Side-chain choices in a minibinder for an Asp23/Gls24 family protein

A tyrosine on a loop is the landmark of this binding site, with a short helix and strands lying nearby. It belongs to our target, an Asp23/Gls24 family envelope stress response protein from the Terrabacteria group.

Target sequence: MVGERRLGSIEISPVAIASIASQAVLGCYGVVGMASRTIRAGLAEKVHPTDTPRKGVDVALVEDRIIIDLYVIMEYGVRVSEVAHNIMQSVKFNVEKALGVAVAEVNVYVQGLRISDPG

Starting minibinder, 67 residues: PSKKEILEAQLIDLFYLQAFQSPGMRFHILWDKQFEALVSKKEFEKLKKNFIKETGLPVKIELVKEN

Co-folded model of the target and the binder:
């Protein structure tokens, strides 16, 4: 996986980041759940020790930069761009507040649309 | 608007969103029976082609059946 060597000069845990991010995402209106990263074709075998236990959350720590990639399933009928924006803001806020660190990027990738009760 | 029209509008919104993400990432839509009843695979590909033609933006999204 990504060549993460150390977490820099502050005690940053990818597991803690992923847990906080996952909670924030699942609390957002319009989110049904998180998707598996296995959809990233060609990379299924190379995910190593920096892996988080939270489905659909990839955390990259490059020196003191935190990059969070989120793979989500959204509800039918929501404005995808608005929900994605809300997710990015919520995740950045909650991670920074909880851990006292700066989040460099939050990227939202919609992996599915769930039509569980269309109407 | 009909349920089909709502889903099609949502797909267009998704096409815009994915166009501004990392170009190396592949996006999948879980294509179950309820999705298929509103927008067939053929109709999805037509929406995709029309979007590319109208906007010039790429669409790298695949439909994946849910088991």
């Amino acid at each position: 996986m990504v060549g993460e060597r150390r977490l820099g000069s502050i005690e940053i845990s990818p597991v803690a980041i992923a847990s906080i991010a996952s909670q924030a995402v699942l609390g957002c209106y319009g989110v049904v759940g998180m998707a598996s990263r296995t959809i990233r074709a060609g990379l299924a075998e190379k995910v190593h020790p920096t892996d988080t236990p939270r489905k659909g959350v990839d955390v990259a720590l490059v020196e003191d930069r935190i990059i969070i990639d989120l793979y989500v399933i959204m509800e039918y009928g929501v404005r995808v761009s608005e929900v994605a924006h809300n997710i990015m803001q919520s995740v950045k806020f909650n991670v920074e507040k909880a851990l006292g660190v700066a989040v460099a990027e939050v990227n939202v990738y919609v992996q599915g649309l769930r039509i569980s009760d269309p109407g | 608007p009909s349920k089909k029209e709502i889903l099609e509008a949502q797909l267009i919104d998704l096409f815009y969103l994915q166009a501004f993400q990392s170009p190396g990432m592949r996006f999948h839509i879980l294509w179950d029976k309820q999705f298929e009843a509103l927008v067939s695979k053929k109709e999805f590909e037509k929406l995709k082609k029309n979007f590319i033609k109208e906007t010039g933006l790429p669409v790298k999204i695949e439909l994946v059946k849910e088991n």

The tyrosine is target Y76. The binder's first helix meets it and runs on toward target V80 and A84, while the binder's first strand lies by target Y109 and its second helix by target I115. All structures and binding outcomes here are computed predictions, not measurements. We compare each candidate with the baseline, meaning the best design so far, and keep its swaps only if it becomes the new baseline.

The first candidate pairs Q21L, in the first helix, with H28N, in the first strand. As long as both are included, the binder is expected to underperform the baseline. Binder Q21 originally grazes target V108, and H28 rests on target I39. The variant cannot be placed reliably, so we cannot trace the loss to either swap.

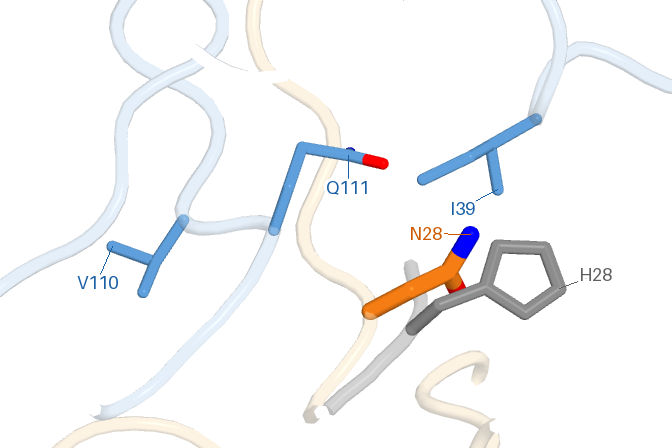
H28N laid onto the earlier pose, with the old side chain gray, the new one orange, and target I39, V110 and Q111 blue. These views use one predicted model apiece and draw its polar contacts as dashes; the description keeps to bonds found in a majority of the models.

The swap F27N, in the first strand, would on this prediction make binding much stronger. Phenylalanine lies against target Y109, whereas asparagine hydrogen-bonds to target Q111 and the backbone of V110. A small amide apparently suits this stretch of target strand because it can pair with polar groups that a phenyl ring cannot. This candidate becomes the baseline.

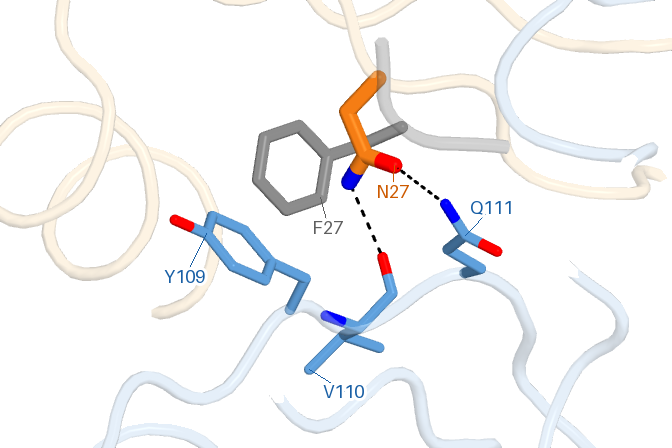
F27N beside target Y109, V110 and Q111.

Carrying S22I, in the loop after the first helix, the design is predicted to bind more weakly. Serine touches and hydrogen-bonds to target Y109, while isoleucine has no hydroxyl and only brushes it. Binder N27 also loses its bond to target V110, and binder L17 leaves target V80 and A84, suggesting a disturbance beyond the loop.

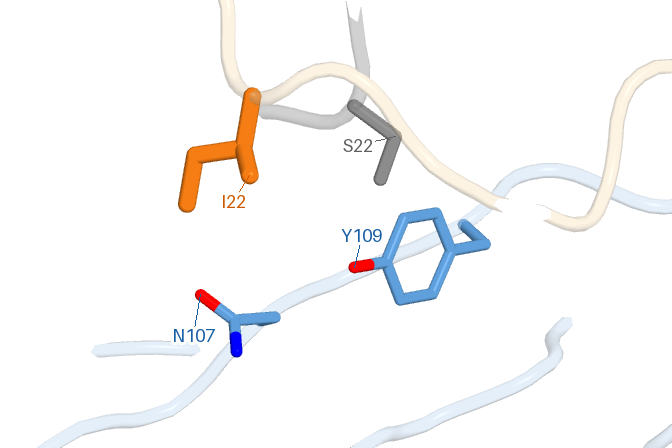
S22I beside target N107 and Y109.

The Q21W variant binds less tightly than the baseline in the model. Binder Q21 now lies against target N107 and V108, hydrogen-bonding to the V108 backbone. Tryptophan reaches target M88 and bonds to N107 instead, which seems a poor exchange for that backbone bond.

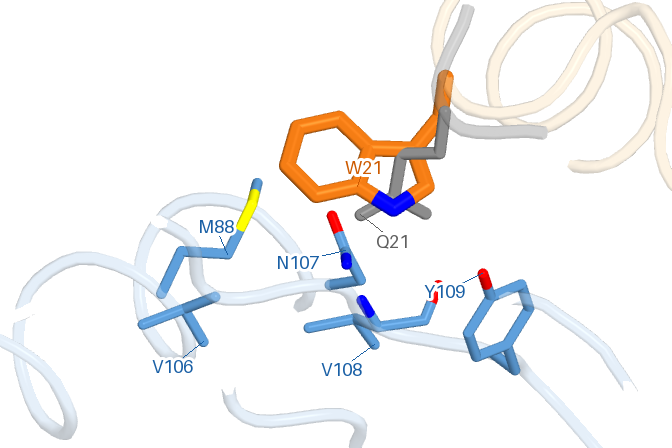
Q21W with target M88 and V106 through Y109.

Predicted binding by the Q21M variant trails that of the baseline. Methionine also reaches target M88, but has no amide to offer the V108 backbone. Both replacements give up the same bond, a plausible shared cause.

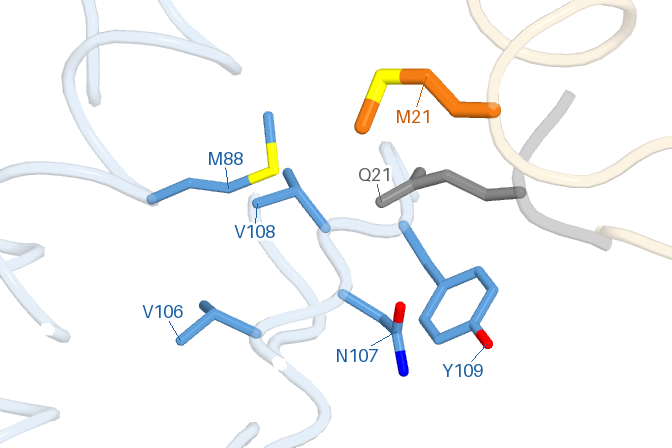
Q21M with target M88 and V106 through Y109.

With H28K in the first strand, the design is expected to outbind the baseline. Histidine rests on target A41, whereas the longer, flexible lysine only skims target I39, R40 and Q111. Such light contacts do not explain the gain. H28K joins F27N in the baseline.

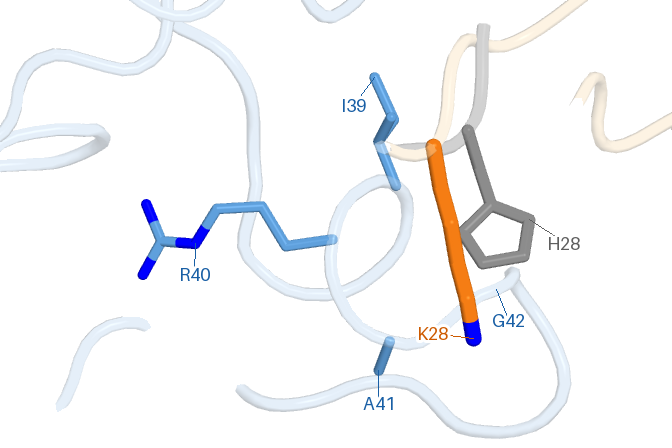
H28K near target I39, R40, A41 and G42.

Together, N27A and V64E would make modelled binding much weaker. Alanine cannot reproduce the asparagine's side-chain bond to the backbone of target V110. The binder shifts, and its S22 loses hold of target Y109. Binder position 64, in the second strand, has no stable target contact before or after, so N27A is the likelier cause, though the pair does not isolate it.

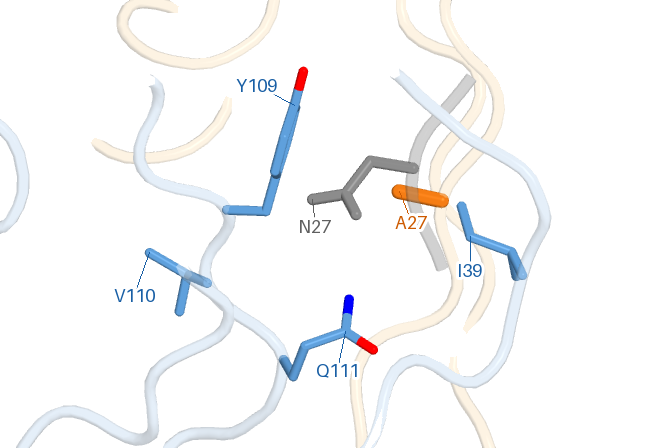
N27A among target I39, Y109, V110 and Q111.

Carrying I29L, in the first strand, the design is predicted to be a stronger binder. Isoleucine contacts target Q111, and leucine extends that contact to G112. Moving the branch one carbon outward may let the side chain settle into the space glycine leaves open. The baseline takes up I29L.

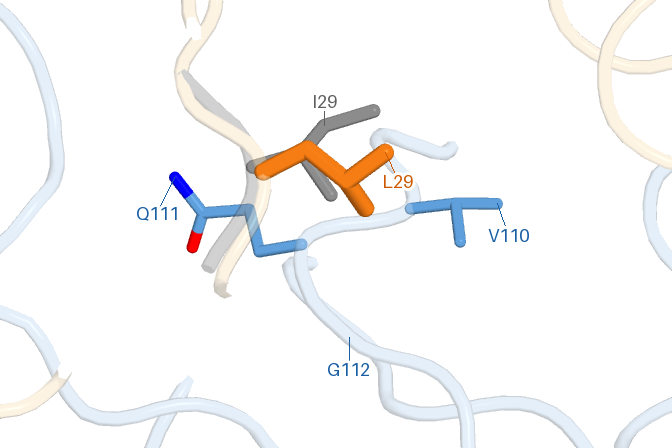
I29L beside target V110, Q111 and G112.

The N27F variant, which restores the starting residue, is computed to bind far less tightly. In this baseline asparagine simply leans on target Y109, as phenylalanine does, so these contacts leave the drop unexplained. The outcome does agree with the earlier preference for asparagine.

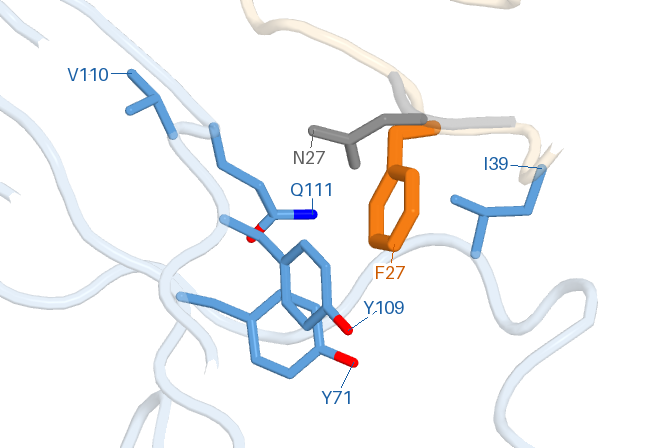
N27F among target I39, Y71 and Y109 through Q111.

Modelled binding by the L17Y variant, altered in the first helix, falls below that of the baseline. Leucine covers target V80 and A84. Tyrosine adds target S81 and M88 and hydrogen-bonds to the V108 backbone, but binder Q21 loses its own bond there. The larger ring may be displacing a neighbour as it gains contacts.

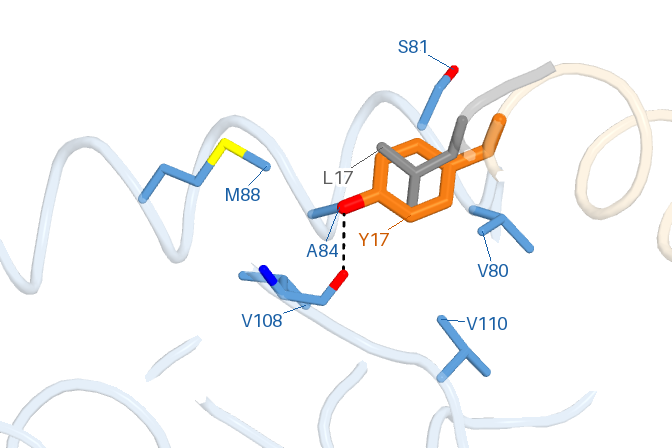
L17Y among target V80, S81, A84, M88 and V108.

With I6F in the first helix and Q34L in the second, the binder is expected to fall far short of the baseline. Binder position 6 stays against target Y76, and L34 rests on target I115 and P118 where glutamine only grazed I115. Elsewhere, binder Q21 and N27 lose packing along target N107 to Y109. The new hydrophobic groups may seat the binder differently, but neither swap is tested alone.

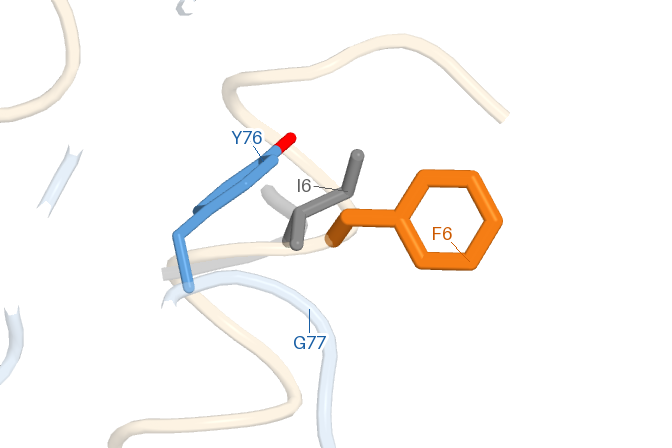
I6F beside target Y76 and G77.

The pair K28Y and I52Q would, on this prediction, weaken binding. Tyrosine keeps the lysine's contact with target I39 and adds G42, while binder N27 parts from target Y109. Binder position 52, in the third helix, has no lasting target contact, though a polar residue there could affect the fold. Either swap may be responsible.

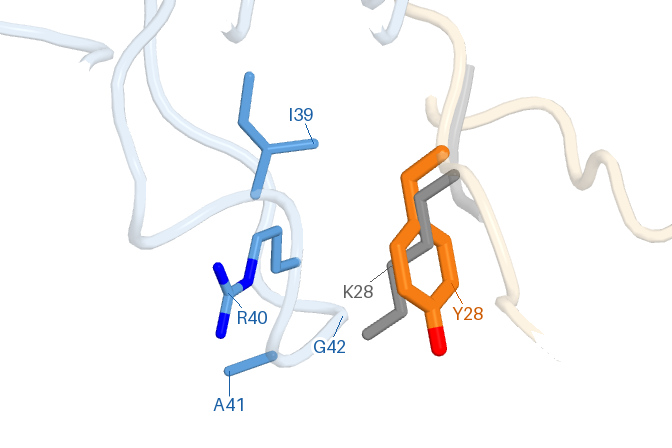
K28Y near target I39, R40, A41 and G42.

Carrying S22F, the design is predicted to be a weaker binder. The ring lies against target N107 and Y109, but the serine's hydrogen bond to Y109 is gone. Isoleucine forfeits that bond too, suggesting that a small hydroxyl serves this binder loop better than hydrophobic bulk.

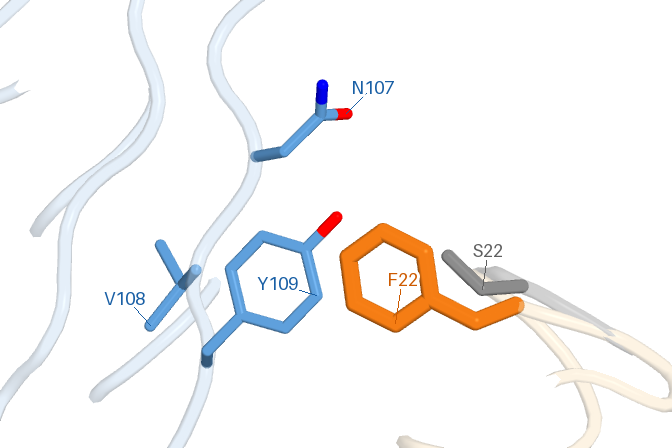
S22F beside target N107, V108 and Y109.

The L7S variant binds far less tightly in the model. Binder L7, in the first helix, sits against target Y76, and with serine no dependable arrangement emerges. Serine is presumably too short and polar to cover the aromatic ring.

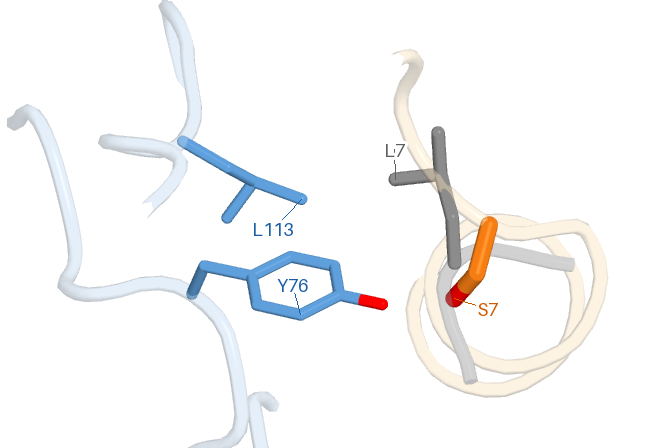
L7S with target Y76 and L113.

Computed binding by the N27I variant lags behind that of the baseline. Both side chains touch target Y109, so the contacts offer little explanation. Like alanine and phenylalanine, however, isoleucine lacks the amide that hydrogen-bonds to the target strand in earlier baselines.

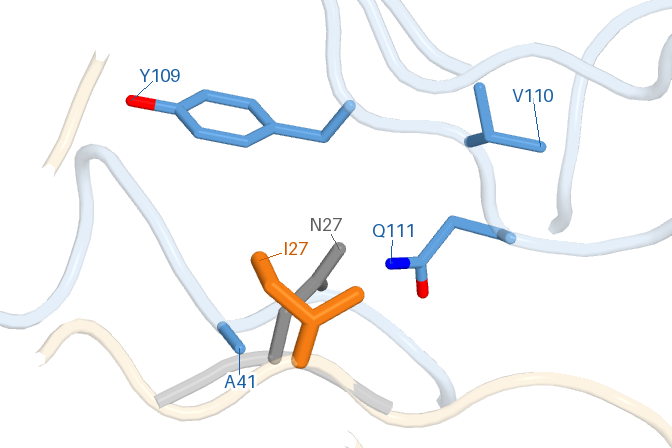
N27I among target A41, Y109, V110 and Q111.

As long as L29R is included, the binder is expected to underperform the baseline by a wide margin. Leucine fits against target Q111 and G112, whereas the arginine variant has no trustworthy placement. A long, charged side chain probably fits poorly where isoleucine and leucine are accommodated.

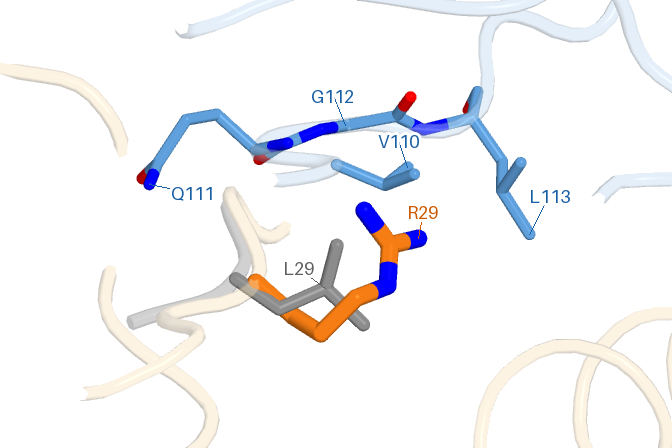
L29R beside target V110 through L113.

The swap K3R, early in the first helix, would make predicted binding weaker. The backbone hydrogen bond with target Y76 survives, and arginine adds a bond to the backbone of target S116. Meanwhile binder F35 loses contact with target L113 and R114, which may outweigh the addition.

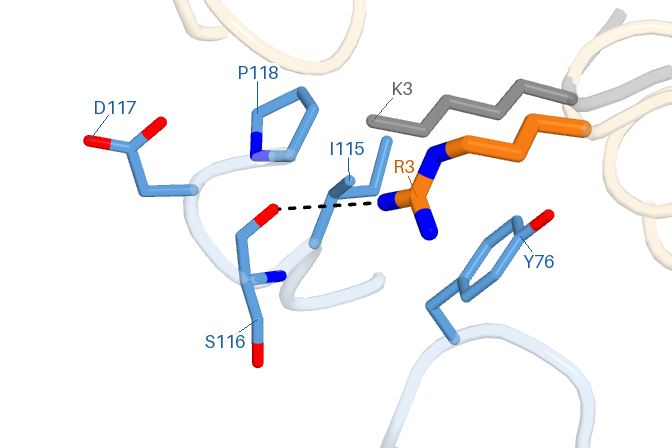
K3R with target Y76 and I115 through P118.

Carrying L17Y together with F35N, in the second helix, the design is predicted to bind more strongly. Binder Y17 again spans the target helix and takes over the bond to target V108 from binder Q21. At position 35, packing against target L113, R114 and I115 gives way to a hydrogen bond with the L113 backbone, and binder L38 now meets target I115. Since L17Y alone loses to this same baseline, F35N makes the difference, though we cannot tell whether it would help without the tyrosine. Both swaps enter the baseline.

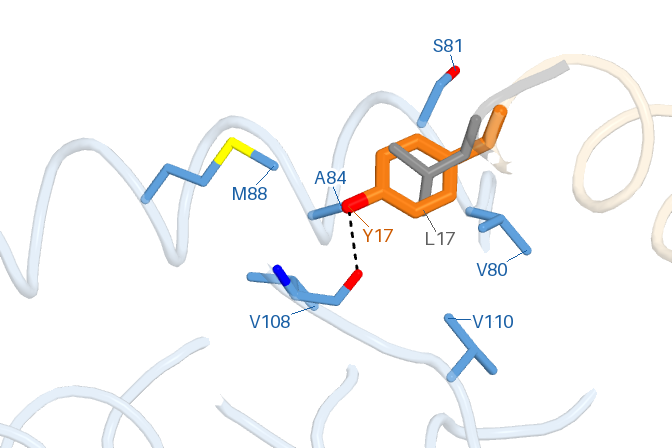
L17Y with target V80, S81, A84, M88 and V108.

The Q10I variant is computed to bind far less tightly. From the first helix, binder Q10 hydrogen-bonds to the backbones of target E75, G77 and V78 while nestling against Y76. An isoleucine side chain can make none of those bonds, which probably explains why the variant finds no convincing position.

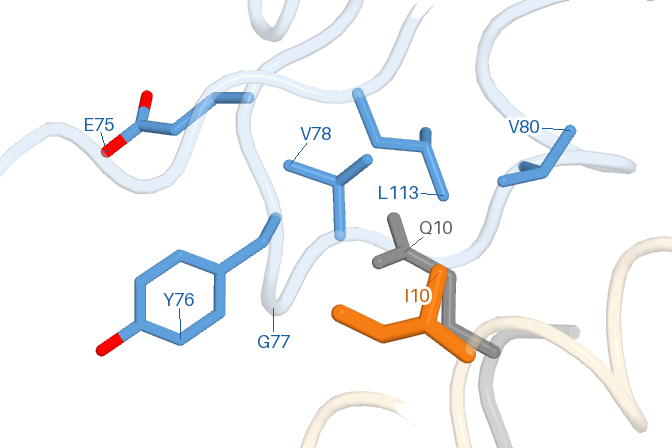
Q10I among target E75 through V78, V80 and L113.

The best design overall carries L17Y, F27N, H28K, I29L and F35N. It is predicted to bind far better than the start, and its interface is modelled with confidence.

Final sequence: PSKKEILEAQLIDLFYYQAFQSPGMRNKLLWDKQNEALVSKKEFEKLKKNFIKETGLPVKIELVKEN

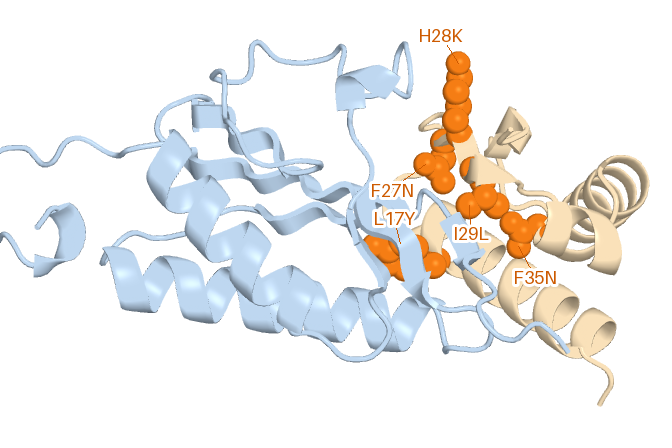
The whole final complex, with the target pale blue, the binder pale orange, and side chains that differ from the start as orange spheres.

What does this target want? The predictions favor hydrogen bonds to its backbone, flanked by well-fitted hydrophobic side chains. Around target Y76, that means aliphatic packing from binder I6 and L7 and the amide of Q10. Further along, binder D13 bonds to target V80 and S81, and binder L14 covers target V80 and V110, although neither position is varied here.

Along target Y109 to L113, the predictions favor a binder with serine at 22, asparagine at 27 and leucine at 29, supported by a backbone bond between binder L30 and target Q111. Tyrosine at 17 is favored only in company with asparagine at 35, and lysine is preferred to histidine at 28 for no clear structural reason. The acidic binder residues D32 and E66 add salt bridges to target R114.

The predictions argue against hydrophobic replacements at binder positions 10, 21, 22 and 27, serine at 7, and arginine at 3 or 29. They also caution against adding bulk merely to reach more of the target, since several candidates gain contacts and still lose in modelled binding.